Study questions on a minibinder for a small helical protein

The surface this binder covers is almost entirely helical and strongly charged. Lysines and an arginine dominate it, a few acidic residues sit among them, and phenylalanines and other nonpolar residues offer greasy footholds in between. It belongs to a DUF465 domain-containing protein from Enterobacteriaceae, and the binder is a minibinder of 91 residues. The structures are modelled, so every effect on binding described here is a prediction, not a measurement.

Target sequence: MFPEYRVLISRLKKENTRFAALFHEHNILDADIKKREMLAGFSDAETETLKKKKLQIKDALYRILKSYDTEK
Starting binder sequence: QNDDDLDLSDADILEMLLFYNSELRDAIGSPRRFREGRRGAREFLEEVARAGKLDQARALVAALLRGPSSKDPRMILEMFEEMIDEIEAAQ

In the starting design, binder helix 1 does most of the work. F19 packs against target F2, F23 and H26, and M16 against I9, K13 and F23. Acidic residues pair with target bases: E15 with K13, E23 with K58, and D26 with K54 and K58. S22 hydrogen-bonds to D30 and K54. On helix 2, E43 and E47 form salt bridges with R6. Each step below mutates the best design so far, called the parent.

Would you expect F to S at position 19 to loosen this binder's hold on the target?
Prediction: Yes, it loosens, and by a large margin, so the parent stays. F19, on helix 1, packs on target F2, F23 and H26. With S19 the model settles on no dependable arrangement, so its new contacts cannot be read. A likely reason is that serine is too small and polar to replace an aromatic ring among these residues.

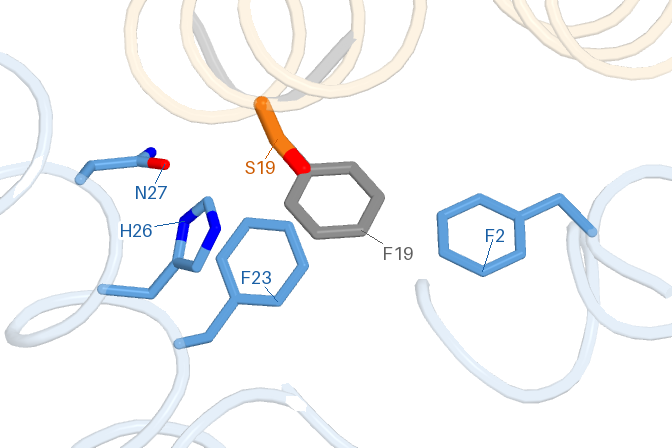
F19S laid onto the earlier design's pose, with the old side chain gray, the new one orange and target residues F2, F23, H26 and N27 blue. Here and below, any dashes link polar atoms that lie close in one sampled model; some don't hold up in repeat predictions, and the text doesn't count them.

Would E to K at position 23 together with G to Q at position 40 strengthen how the binder grips the target?
Prediction: No, the grip weakens greatly, and the parent is kept. E23, on helix 1, packs on target F2 and forms a salt bridge with K58. G40, on helix 2, only grazes P3 and R6. The pose of the double mutant is uncertain. K23 would put a positive charge near K58, which may contribute, but this pair cannot show which mutation matters.

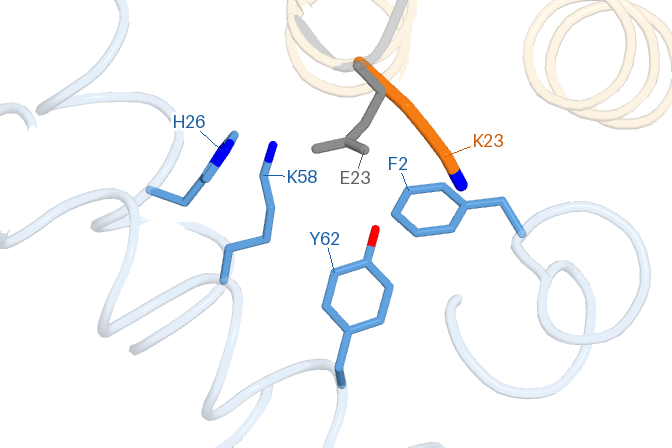
E23K laid onto the earlier design's pose, with target residues F2, H26, K58 and Y62.

What is the expected binding outcome of S to H at position 22?
Prediction: Probably much diminished binding; the parent stays. S22 sits on helix 1, where it hydrogen-bonds to target D30 and K54 and packs on D30. No trustworthy placement emerges for H22. Histidine is also polar, so its much larger size is the likelier problem.

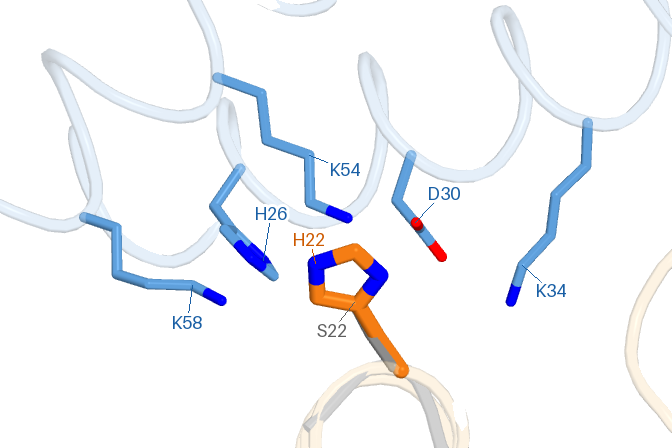
S22H laid onto the earlier design's pose, with target residues H26, D30, K34, K54 and K58.

Could E to R at position 23 weaken the interaction with the target?
Prediction: Yes, it likely weakens it, plainly though not drastically, and the parent is retained. E23 packs on target F2 and pairs with K58. How R23 would sit is unclear. This time the charge reversal stands alone, and the likely cause is that arginine's positive charge suits neighboring K58 poorly.

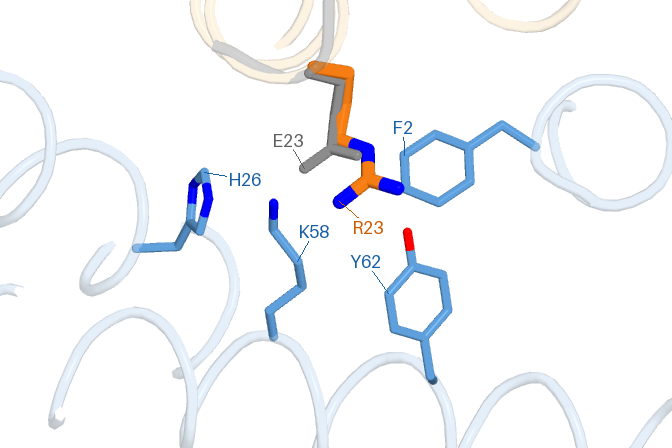
E23R laid onto the earlier design's pose, with target residues F2, H26, K58 and Y62.

Thinking about E to Y at position 43 for the binder. Worth it?
Prediction: Probably not; binding is predicted to fall sharply, and the parent remains. E43, on helix 2, packs on target R6 and forms a salt bridge with it. The model is unsure where Y43 goes. Tyrosine could still offer bulk, but it lacks the negative charge that suits an arginine, which may be why it fares badly.

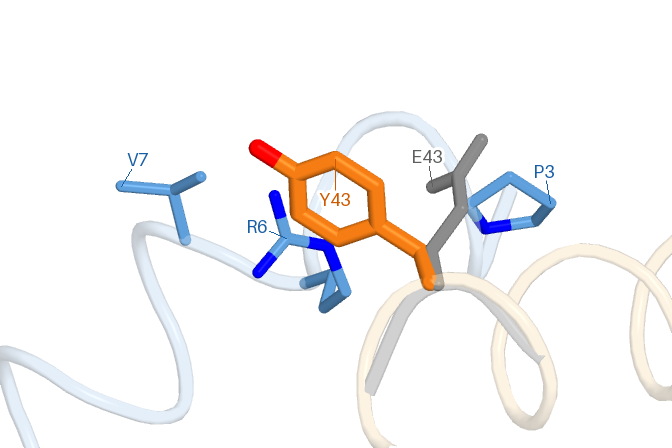
E43Y laid onto the earlier design's pose, with target residues P3, R6 and V7.

Would you expect S to N at position 22 to loosen this binder's hold on the target?
Prediction: Yes, it loosens considerably, so the parent is unchanged. S22 still hydrogen-bonds to target D30 and K54 and packs on D30. N22 gets no reliable pose. Asparagine can hydrogen-bond too, so the likely difficulty is again size, in a spot that holds a small serine.

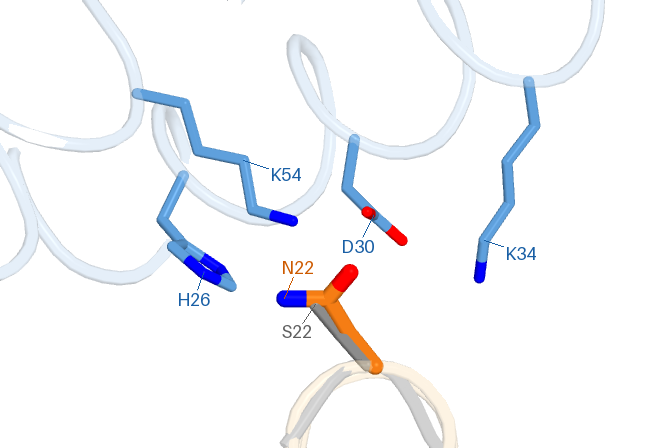
S22N laid onto the earlier design's pose, with target residues H26, D30, K34 and K54.

Would G to N at position 37 strengthen how the binder grips the target?
Prediction: Yes, it strengthens binding, and by a large margin; N37 is carried forward in the new parent. G37, on helix 2, makes no steady contact with the target, and N37 does little more than graze P3. Elsewhere, the backbone hydrogen bond from binder D7 to target K14 disappears. These contacts do not explain so large a gain.

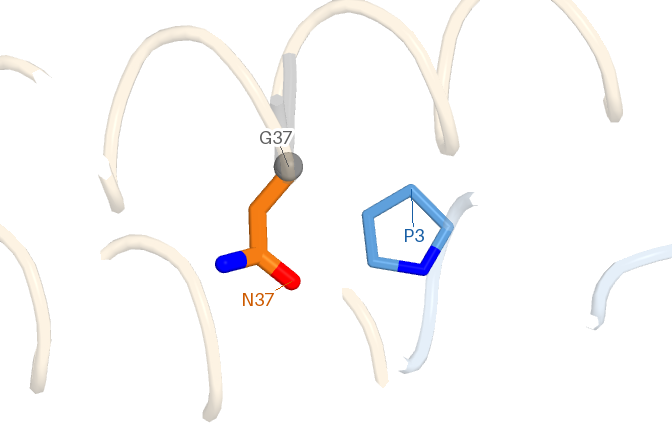
G37N, with target residue P3.

What is the expected binding outcome of D to F at position 26 together with R to K at position 33?
Prediction: Probably far poorer binding, so the parent with N37 stays. D26, on helix 1, forms a salt bridge with target K54. R33, on helix 2, lies close to K58, a like charge, and lysine would keep that charge. Neither new side chain is placed with confidence. Losing the acid at 26 is a plausible cause, but the pair does not isolate it.

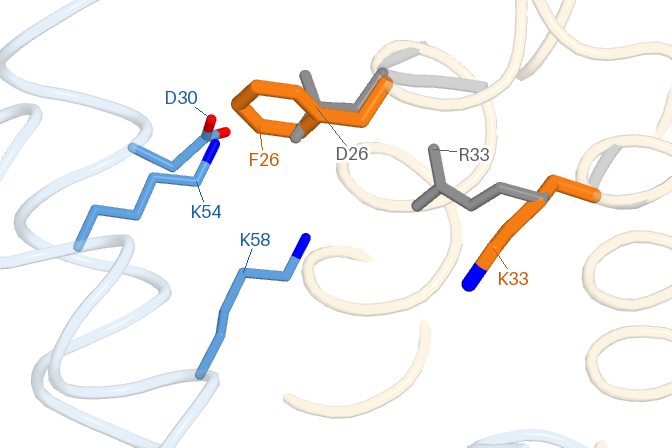
D26F and R33K laid onto the earlier design's pose, with target residues D30, K54 and K58.

Could F to R at position 19 weaken the interaction with the target?
Prediction: Yes, it likely weakens it severely, and the parent stands. F19 packs on target F2, F23 and H26. The model gives no firm position for R19. Arginine is large, so size alone is not the issue; more likely, a charged chain is a poor substitute for an aromatic one beside two phenylalanines.

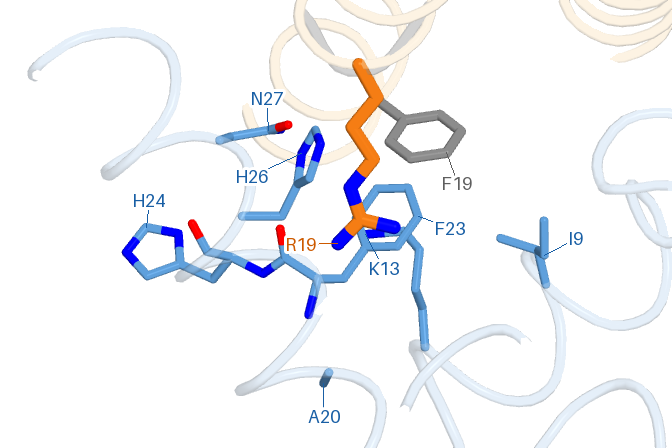
F19R laid onto the earlier design's pose, with target residues I9, K13, A20, F23, H24, H26 and N27.

Thinking about F to A at position 19 with E to D at position 23 for the binder. Worth it?
Prediction: Probably not; a steep drop in binding is predicted, and the parent is kept. F19 packs on target F2, F23 and H26, while E23 forms a salt bridge with K58. The variant's contacts are too uncertain to read. Alanine gives up most of the phenylalanine's bulk, and aspartate keeps the charge on a shorter chain. Either change might hurt, and the pair cannot apportion the blame.

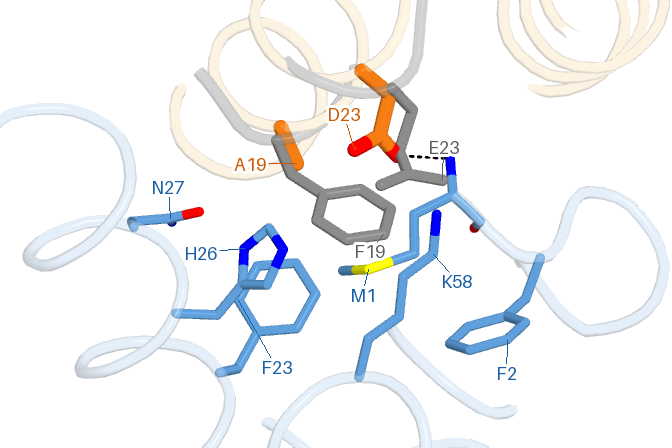
F19A and E23D, with target residues M1, F2, F23, H26, N27 and K58.

Would you expect D to Q at position 26 to loosen this binder's hold on the target?
Prediction: Yes, it loosens markedly; the parent does not change. D26 holds target K54 through a salt bridge. Q26 has no settled pose. Glutamine is polar but uncharged, so the missing negative charge is the likely reason, and here no second mutation clouds the picture.

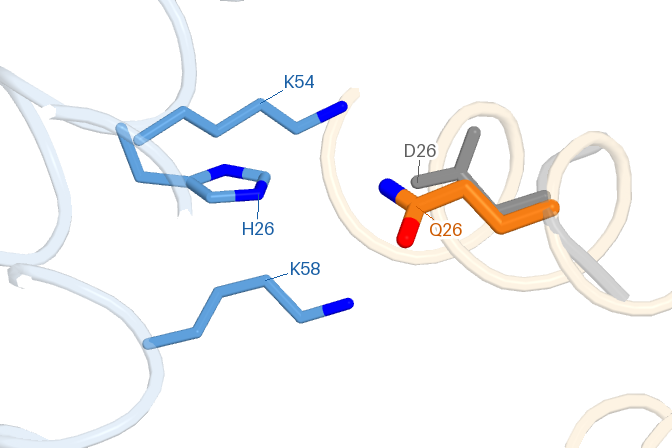
D26Q laid onto the earlier design's pose, with target residues H26, K54 and K58.

Would E to L at position 23 strengthen how the binder grips the target?
Prediction: No, it weakens the grip badly, and the parent stays. E23 forms a salt bridge with target K58. L23 cannot be placed reliably. Leucine is nonpolar and cannot pair with a lysine's charge, which probably accounts for at least part of the loss.

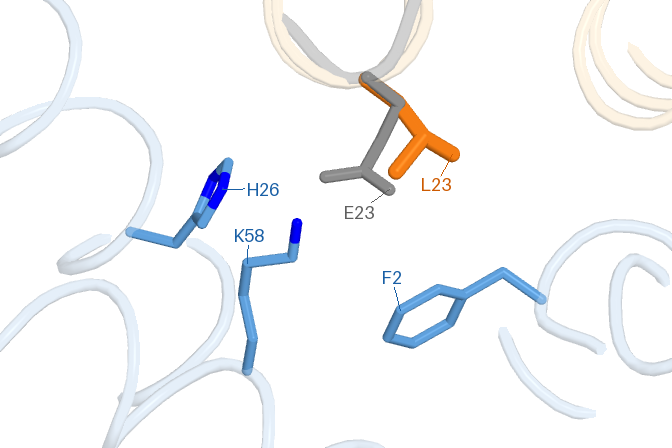
E23L laid onto the earlier design's pose, with target residues F2, H26 and K58.

What is the expected binding outcome of E to N at position 15?
Prediction: Probably greatly diminished binding, so the parent is retained. E15, on helix 1, has a salt bridge with target K13, a hydrogen bond to H24, packing on F23 and a backbone hydrogen bond to N27. The pose of N15 is not dependable. Asparagine carries no charge to pair with K13, a likely part of the cost.

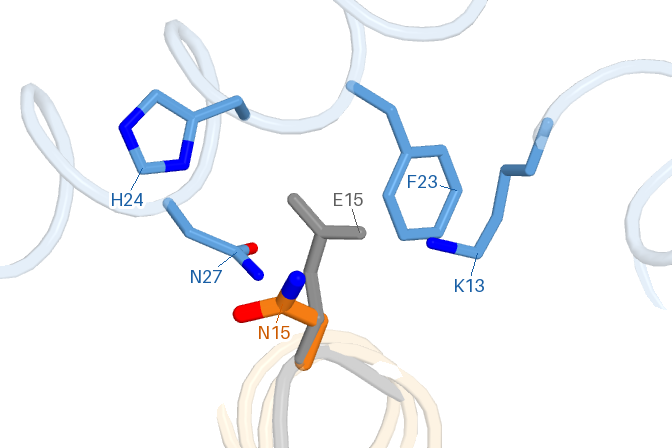
E15N laid onto the earlier design's pose, with target residues K13, F23, H24 and N27.

Could N to H at position 21 weaken the interaction with the target?
Prediction: Unlikely; it should strengthen it, by a clear margin, and H21 joins N37 in the new parent. N21, on helix 1, scarcely meets target K34. H21 both hydrogen-bonds to K34 and packs on it. The larger side chain probably helps by giving that lysine a fuller partner.

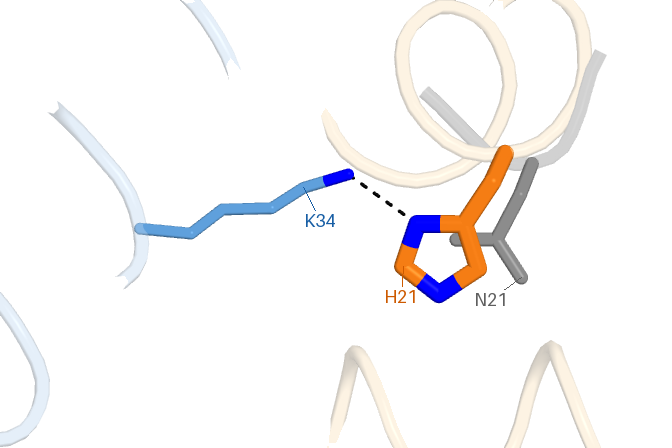
N21H, with target residue K34.

Thinking about E to M at position 43 for the binder. Worth it?
Prediction: Probably not; binding is predicted to fall heavily, and the parent with N37 and H21 stays. E43 packs on target R6, and M43 does so too. However, the pose shifts, and H21 no longer packs on K34. Methionine keeps the bulk but not the negative charge, which probably matters next to an arginine.

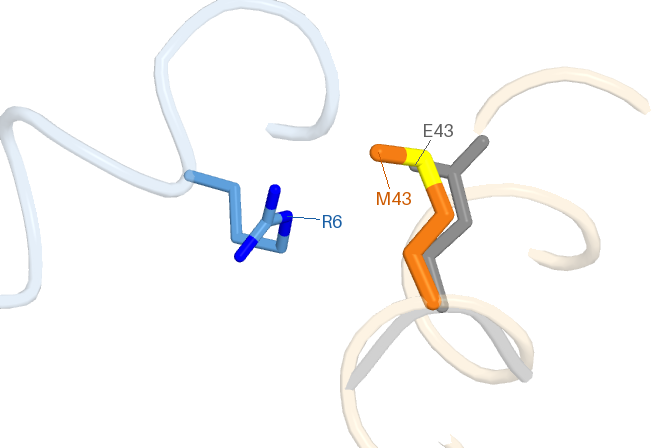
E43M, with target residue R6.

Would you expect D to P at position 4 together with P to V at position 73 to loosen this binder's hold on the target?
Prediction: No, it tightens it clearly, and both mutations are carried forward. Position 4, in a loop, makes no steady target contact before or after. P73, on helix 4, makes none either, but V73 packs on target K34. Binder R25 also gains a salt bridge with E37. The new contact at 73 may help, though the two mutations are not separated.

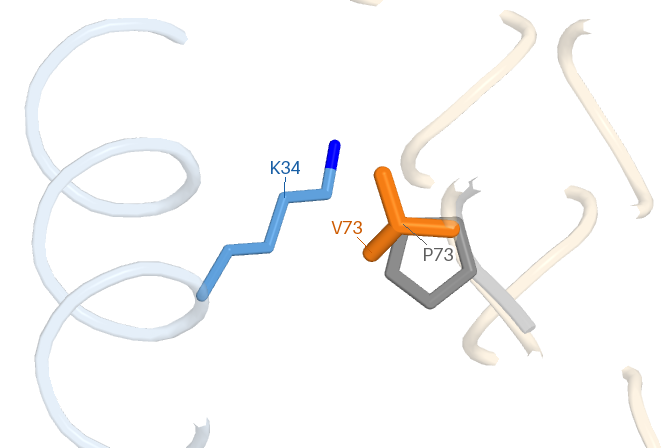
P73V, with target residue K34.

Would S to N at position 22, now in the newest parent, strengthen how the binder grips the target?
Prediction: No, it weakens the grip greatly, and the parent stands. S22 keeps its hydrogen bonds to target D30 and K54 and its packing on D30. N22 again finds no convincing pose. The changed surroundings do not rescue it, which fits the idea that this position has little room for a larger side chain.

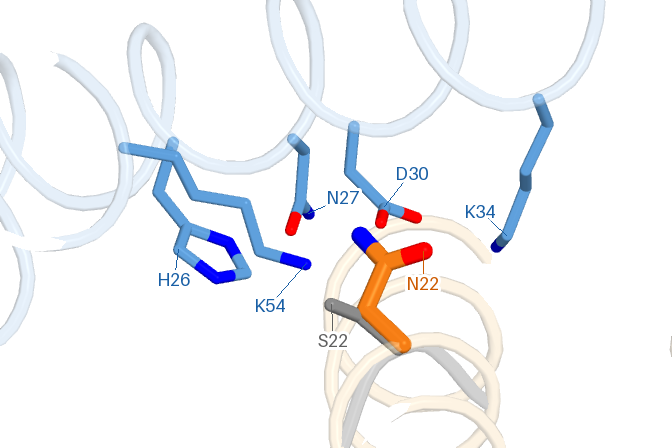
S22N laid onto the earlier design's pose, with target residues H26, N27, D30, K34 and K54.

The best design overall is therefore the parent of that last step, carrying D4P, N21H, G37N and P73V. It is predicted to bind far better than the starting design.

Final binder sequence: QNDPDLDLSDADILEMLLFYHSELRDAIGSPRRFRENRRGAREFLEEVARAGKLDQARALVAALLRGPSSKDVRMILEMFEEMIDEIEAAQ

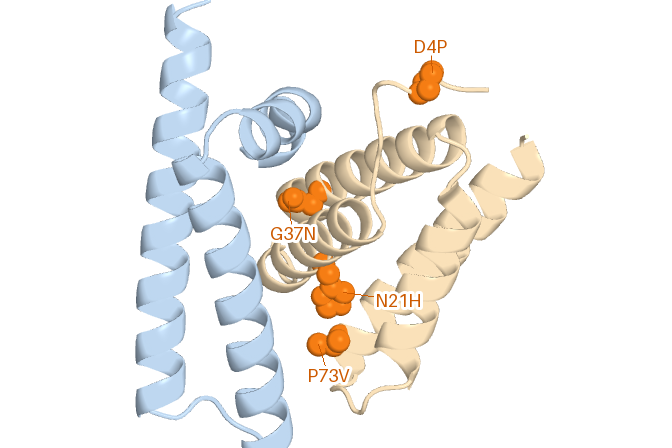
The whole final complex, with the target pale blue, the binder pale orange and the side chains that differ from the start shown as orange spheres.

What does this target want from a binder? The predictions favor a helix 1 that alternates grease and acid. Position 19 wants an aromatic side chain against target F2, F23 and H26: serine and arginine both fail there, and alanine fails alongside a second mutation. Positions 15, 23 and 26 want acids facing K13, K58 and K54. Neutral replacements do badly at all three, and positive ones do badly at 23; whether aspartate could serve at 23 is unresolved. Position 22 wants a small polar residue, since both histidine and asparagine are predicted to cost a great deal.

On helix 2, position 43 favors glutamate near R6, as neither tyrosine nor methionine replaces it. Target K34 rewards added contact: histidine at 21 helps by itself, and valine at 73 may help, though it arrives together with proline at 4. Asparagine at 37 is strongly favored for reasons the contacts do not reveal. M16, E47 and P68 also touch the target in the final model, but they are never varied, so their importance remains open.

Above all, the predictions advise against removing negative charge that faces the target's lysines and arginine, shrinking or charging the aromatic at 19, and crowding the serine at 22.